Substitutions in a minibinder against an ABM domain-containing protein

A lone proline marked the site, in a loop just past one of the two helical stretches that made up most of it. The target was an ABM domain-containing protein from Actinomycetes, and the binder was a helical minibinder of 63 residues.

Target sequence: MAFGFVAFHYPAPEHVEEFVGQCHQVAEAARSQPGFLSVGVWVTPDGEAVVTTGAYESEETFRAAAEVARELGATPEGLSDLEVRPRQVHFLRSR

Starting binder sequence: SPEVNKAVAAAGKVMLEFNKGGKVPPEILAEGKKLRDFFKKQPGAMAKKSVEAFERLLKAQAQ

Backbone model:
Amino acid sequence: MAFGFVAFHYPAPEHVEEFVGQCHQVAEAARSQPGFLSVGVWVTPDGEAVVTTGAYESEETFRAAAEVARELGATPEGLSDLEVRPRQVHFLRSR
Amino acid sequence: SPEVNKAVAAAGKVMLEFNKGGKVPPEILAEGKKLRDFFKKQPGAMAKKSVEAFERLLKAQAQ
Repeated sequence: MAFGFVAFHYPAPEHVEEFVGQCHQVAEAARSQPGFLSVGVWVTPDGEAVVTTGAYESEETFRAAAEVARELGATPEGLSDLEVRPRQVHFLRSR
Repeated sequence: SPEVNKAVAAAGKVMLEFNKGGKVPPEILAEGKKLRDFFKKQPGAMAKKSVEAFERLLKAQAQ
């Protein structure tokens, strides 16, 4: 059963492109992790939210990849300096 | 930057080896040192955090 997430980030408008760039760096770290299935970086048409998605083969592979991301500072905590509203994160299981 | 992206991917792989615990192989130590030195030359918060992480992990291996 695949395990994934979707996260909504609300960076200040003047920081959206910088935040997107940082998300792509996180995505590059994710692509090399065991169990990686997908990653996406999106911006809503109004430009207010940057949305990130990810999926892994299992919760175990997700947790291992999340630990690596935390060590590299490539987590929401490491990106929070540019955000002006609380982020929203939803964890997901495949059906 | 393609060069930075490749280094981030490599850092992710090397970090997995350190996170297994115990002594890492000599080639993983060498790669960790190369990546630390690479990120020391890069701007930004992620580069700084990567340097700090690798310095901590490399120090632990020497003990």

All structures and binding effects here were predicted, not measured, and may be mistaken. Substitutions were always in the binder, and each mutant was built on the best design so far and compared with it.

1. As a result of A9L, predicted affinity toward the target fell. Leucine put a larger hydrophobic side chain on helix 1, but neither the start nor the mutant could be placed reliably on the target, so no contacts explained the loss. The starting design was kept.

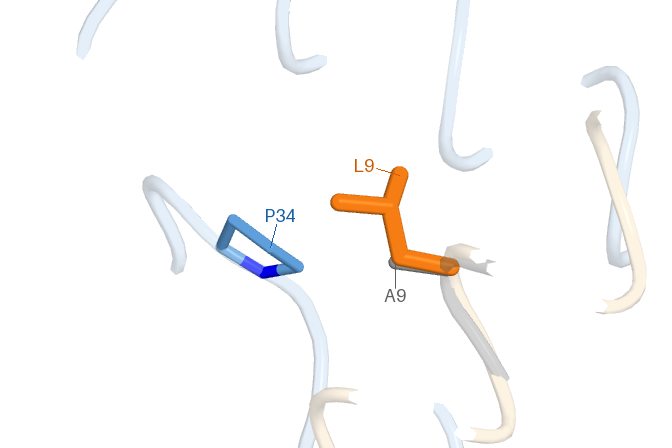
A9L near target P34, with the old binder laid onto the new pose, the old side chain in gray, the new one in orange and target residues in blue. In every panel, a dashed line is a polar contact in that particular model; the text goes by what most predictions agree on, which may be fewer bonds.

2. Computed binding strength for the L16K mutant seemed lower than for the starting design. This traded a hydrophobic side chain on helix 1 for a flexible, positively charged one. The binding mode remained uncertain, so a preference for nonpolar character here was only a guess. L16 stayed.

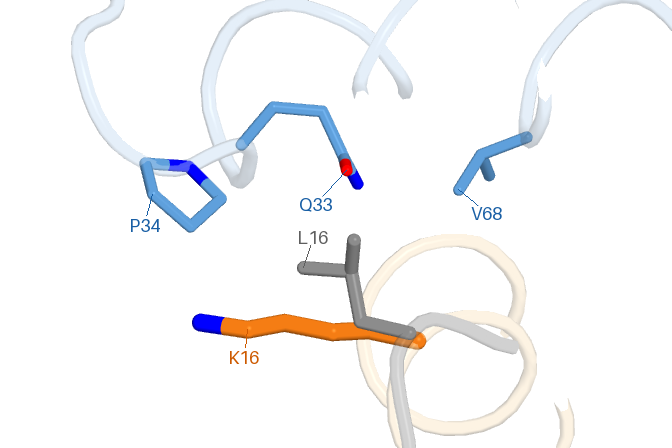
L16K with target Q33, P34 and V68.

3. Grafting M46Q onto the starting design loosened its predicted grip on the target. Glutamine has roughly the reach of methionine but ends in a polar amide, so this helix 3 position changed more in polarity than in size. Again there was no dependable complex to interpret, and the substitution was dropped.

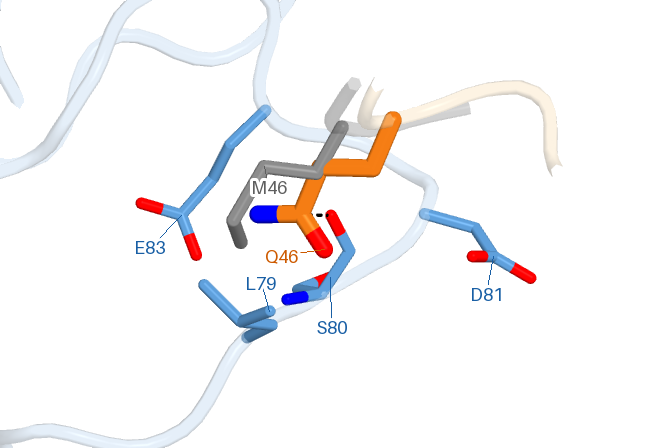
M46Q with target L79, S80, D81 and E83, the old binder laid onto the new pose.

4. With V8F, a great deal of predicted affinity was gained. The valine design had no well-defined placement, whereas the mutant settled onto the target with F8, on helix 1, lying against target Q25. A phenyl ring reaches farther than valine and offers a broad face to a glutamine side chain, which may have anchored the helix. This became the best design so far.

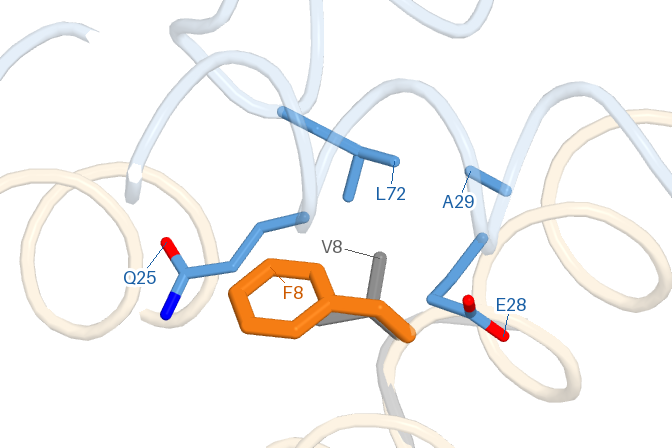
V8F among target Q25, E28, A29 and L72.

5. Modelled binding for F8Y+A9I+K13I+R56V looked far weaker than for the V8F design. Beforehand, binder F8 had rested on target Q25, A9 had made a backbone hydrogen bond to target S32, and K13 had leaned on that same serine. On helix 3, binder R56 had formed a salt bridge with target E71. The mutant had no reliable placement. Removing the charge pair, adding a hydroxyl to the ring or putting β-branched residues into helices could each have hurt, and their effects could not be separated. None was kept.

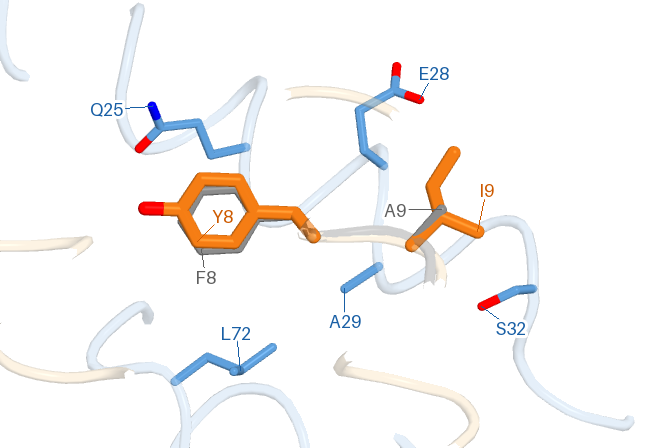
F8Y and A9I with target Q25, E28, A29, S32 and L72, the mutant laid onto the earlier design's pose.

6. Adding K13Y to the best design so far weakened its predicted hold. The lysine on helix 1 had packed against target S32, while the tyrosine mutant met that residue through a backbone hydrogen bond. The ring gained no packing partner, so it may have been a poor exchange for lysine's adaptable chain. K13 was retained.

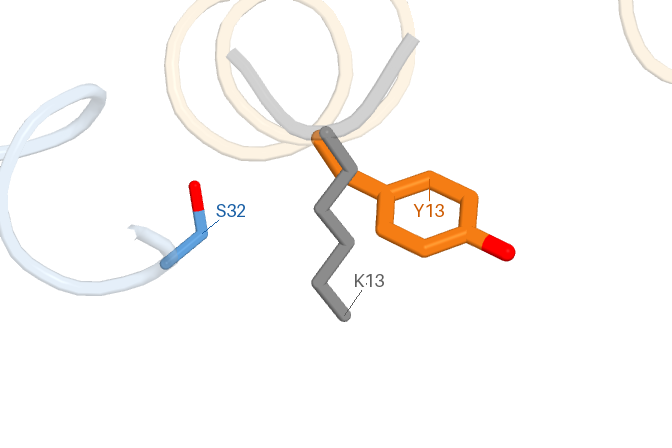
K13Y beside target S32.

7. As a result of G12V, computed affinity dropped. Binder G12, on helix 1, had made a backbone hydrogen bond to target Q33. Valine instead touched target A29, S32, Q33 and V68, while binder L16 lost target Q33 and binder M46 lost target Q22. The likely reading was that glycine let the helix lie close to the target, and a branched side chain wedged the surfaces apart elsewhere. The glycine stayed.

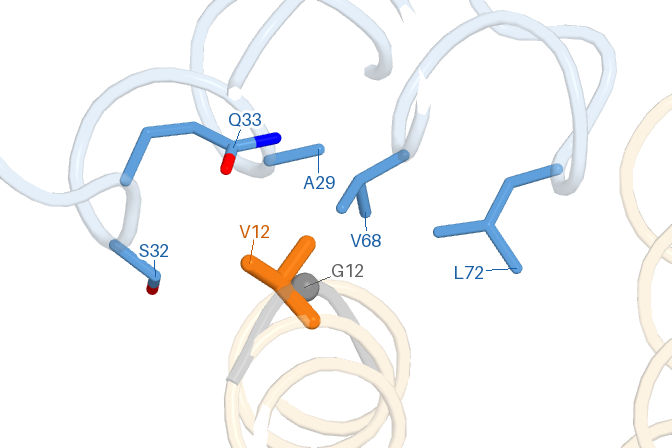
G12V among target A29, S32, Q33, V68 and L72.

8. Predicted binding strength for F8N+A9L+M15V+A53Q was far below that of the best design so far. In the parent, binder F8 had met target Q25, and binder A9 had its backbone hydrogen bond to target S32. Binder M15 had lain across target V68, E71 and L72, with binder A53 also against that glutamate. The mutant no longer docked convincingly. Shrinking the large nonpolar side chains at 8 and 15 was a plausible cause, though no single substitution could be blamed. The V8F design stood.

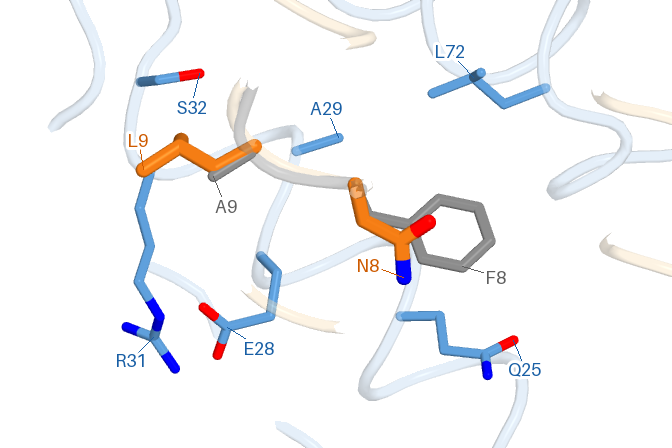
A9L and F8N with target Q25, E28, A29, R31, S32 and L72, the mutant laid onto the earlier design's pose.

9. Grafting L57H onto the best design so far greatly improved its modelled grip. The leucine, on helix 3, had made no lasting contact with the target, but histidine hydrogen-bonded to target E71. An imidazole can donate a hydrogen bond to a carboxylate, which leucine cannot, and this probably drove the gain. The interface also shifted: binder F8 reached target L72 and binder S50 hydrogen-bonded to that leucine's backbone, while binder M15 and L16 let go of target L72 and Q33, respectively. L57H was carried forward with V8F.

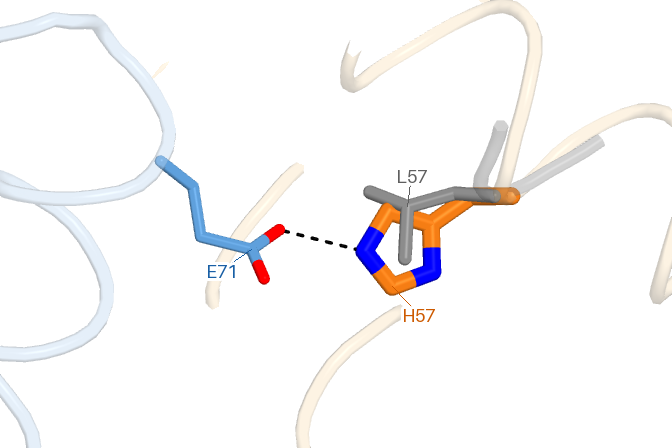
L57H beside target E71.

10. A11F cost a large amount of predicted affinity. The alanine on helix 1 had sat against target L72, and phenylalanine touched both E71 and L72 of the target. Binder A9 gained a backbone hydrogen bond to target S32 and binder K49 reached target L72. However, binder L16 came off target V68, and binder S50 lost its hydrogen bond to the target L72 backbone. The ring was presumably too big for a space that suited a methyl group, and A11 was kept.

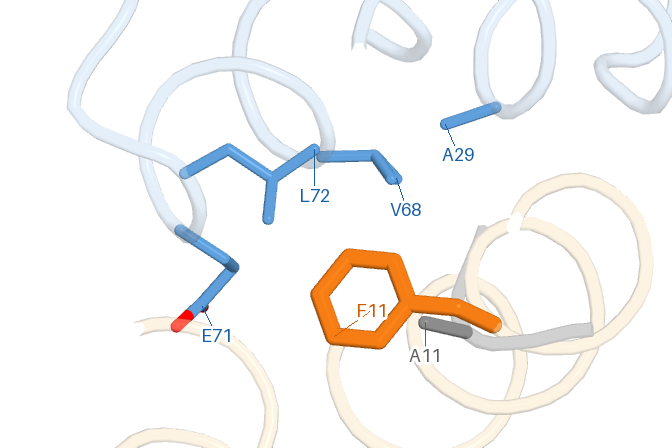
A11F with target A29, V68, E71 and L72.

11. Computed binding strength for N5L+A9L+L16F+N19L seemed higher than for the best design so far. All four lay along helix 1. Binder N5 had touched target E28, and L5 extended that to target H24 and Q25. Binder A9 had also been against target E28, whereas L9 packed against target R31 and S32, with a backbone hydrogen bond to the serine. Binder F16 kept the leucine's partners, target P34 and V68. Binder N19 had only grazed target E67, V68 and E71, and L19 settled against them. Binder K13 also exchanged packing for a backbone hydrogen bond at target S32. Leucine favors helices more than asparagine does and can cover the aliphatic parts of charged side chains, which may have helped, but the credit belonged to the set. A9L alone had been unfavorable in the starting design, so it either depended on context or was carried by the others. All four were kept.

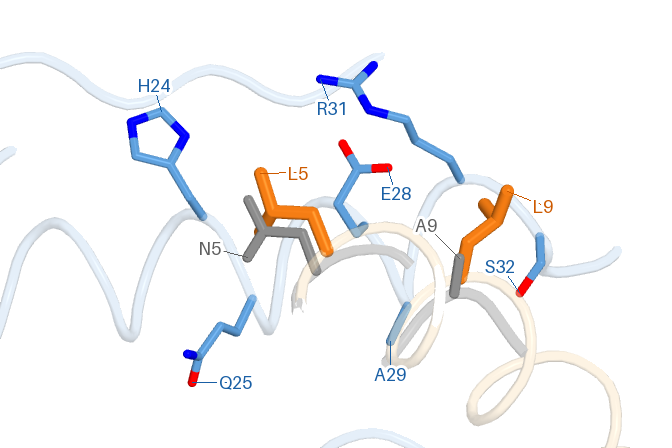
A9L and N5L with target H24, Q25, E28, A29, R31 and S32.

12. Putting S50H into this new best design loosened its predicted grip. By now the serine, on helix 3, only brushed target L72. Histidine packed against that leucine and hydrogen-bonded to its backbone, and binder M15 and F54 reached it too. Across the site, though, binder L5 lost target H24 and Q25, and binder L9 traded target R31 for E28. The extra bulk may have tilted the binder away from its helix 1 contacts. S50 stayed.

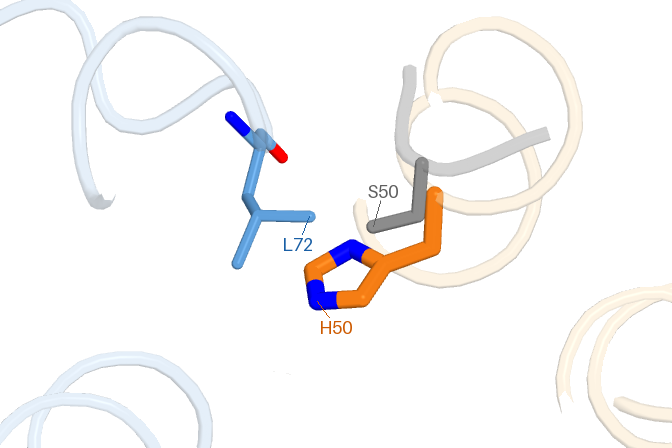
S50H beside target L72.

13. As a result of F8H, modelled affinity declined. Both rings lay against target Q25, and binder M15 and F54 even gained contact with target L72, so the contacts did not explain the result. Possibly the smaller, more polar imidazole buried less favorably than a phenyl ring. F8 was retained.

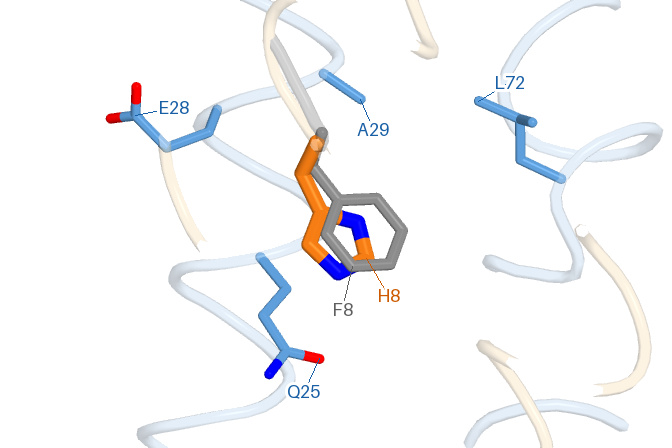
F8H among target Q25, E28, A29 and L72.

14. Binding for the F54Q mutant was predicted to be weaker than for the best design so far. The phenylalanine on helix 3 had only skimmed target L72, and glutamine made no persistent target contact. Binder A53 lost target E71, while binder K49 picked up target G78. F54 may have mattered indirectly, by helping to hold helix 3 in position, and it was kept.

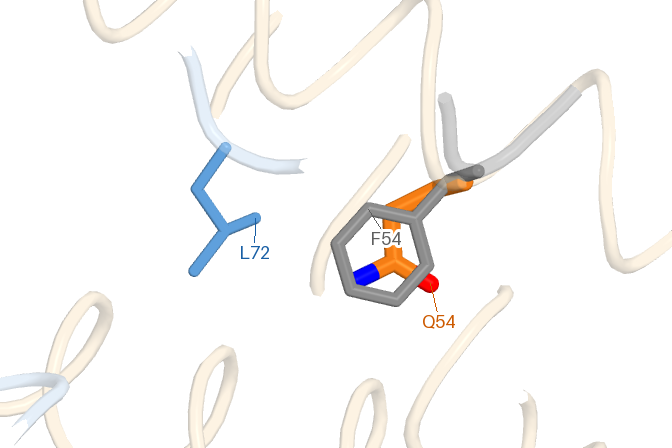
F54Q near target L72.

15. Grafting A53R onto the best design so far weakened its computed hold. The alanine on helix 3 had packed against target E71, and arginine kept that contact and added a salt bridge, so the contacts alone did not account for the loss. Binder R56 and H57 already engaged this glutamate, and another positive charge nearby may have cost more in repulsion and desolvation than it returned. A53 stayed.

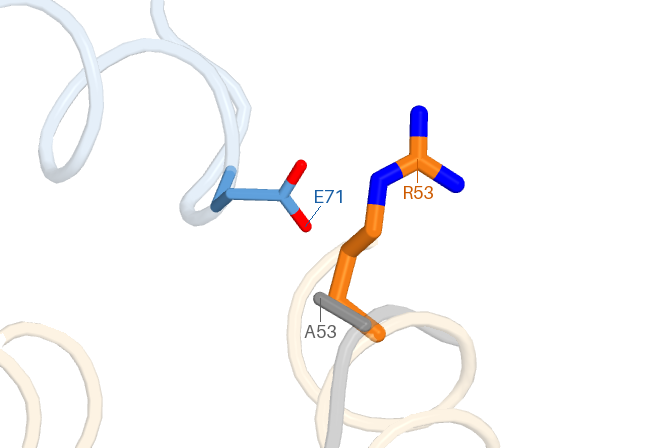
A53R beside target E71.

16. With S50I, predicted affinity fell sharply. Isoleucine pressed against target L72, which the serine had hardly reached, and binder K13 and M15 gained packing on target S32 and L72, respectively. In exchange, binder L5 lost target H24, binder A11 lost target L72 and binder M46 lost target Q25. As with histidine, a larger residue here seemed to displace contacts elsewhere, and a β-branched side chain unable to hydrogen-bond may have been harder still to fit. It was not kept.

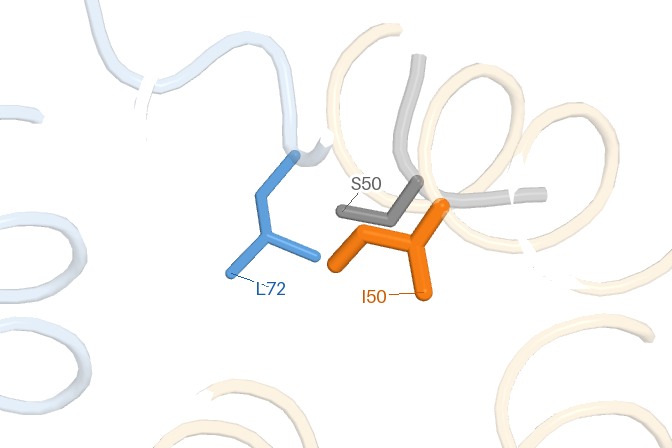
S50I beside target L72.

The best design overall was mutant 11, which carried N5L+V8F+A9L+L16F+N19L+L57H and was predicted to bind far better than the start.

Final binder sequence: SPEVLKAFLAAGKVMFEFLKGGKVPPEILAEGKKLRDFFKKQPGAMAKKSVEAFERHLKAQAQ

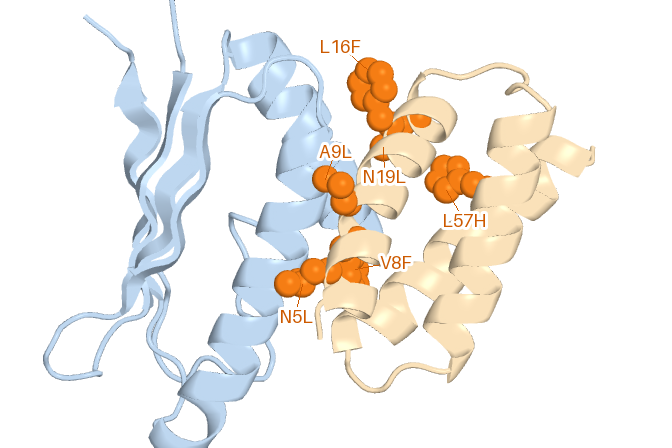
The whole final complex, with the target in pale blue, the binder in pale orange and the side chains that differ from the start as orange spheres.

For this target, the predictions favored a largely hydrophobic face on binder helix 1. The clearest preference was phenylalanine at position 8, against target Q25, where valine and histidine both did worse. Binder L5, L9, F16 and L19 were favored as a group, spanning the target from H24 to P34 and across to E67, V68 and E71. Binder M15 lay against target V68 and E71, and binder M46 against target Q22, Q25 and V26, although the evidence for those methionines was less direct. On helix 3, the predictions favored polar partners for target E71: a hydrogen-bonding histidine at 57, alongside the salt bridge from R56, which was never changed on its own.

They also favored small binder residues where the surfaces came close, namely A11, G12, S50 and A53. The things to avoid were bulk at those positions, especially at 11 and 50 next to target L72, along with tyrosine at binder position 13 and glutamine in place of binder F54. Larger side chains at the small positions made new local contacts, yet every one tried lowered predicted binding.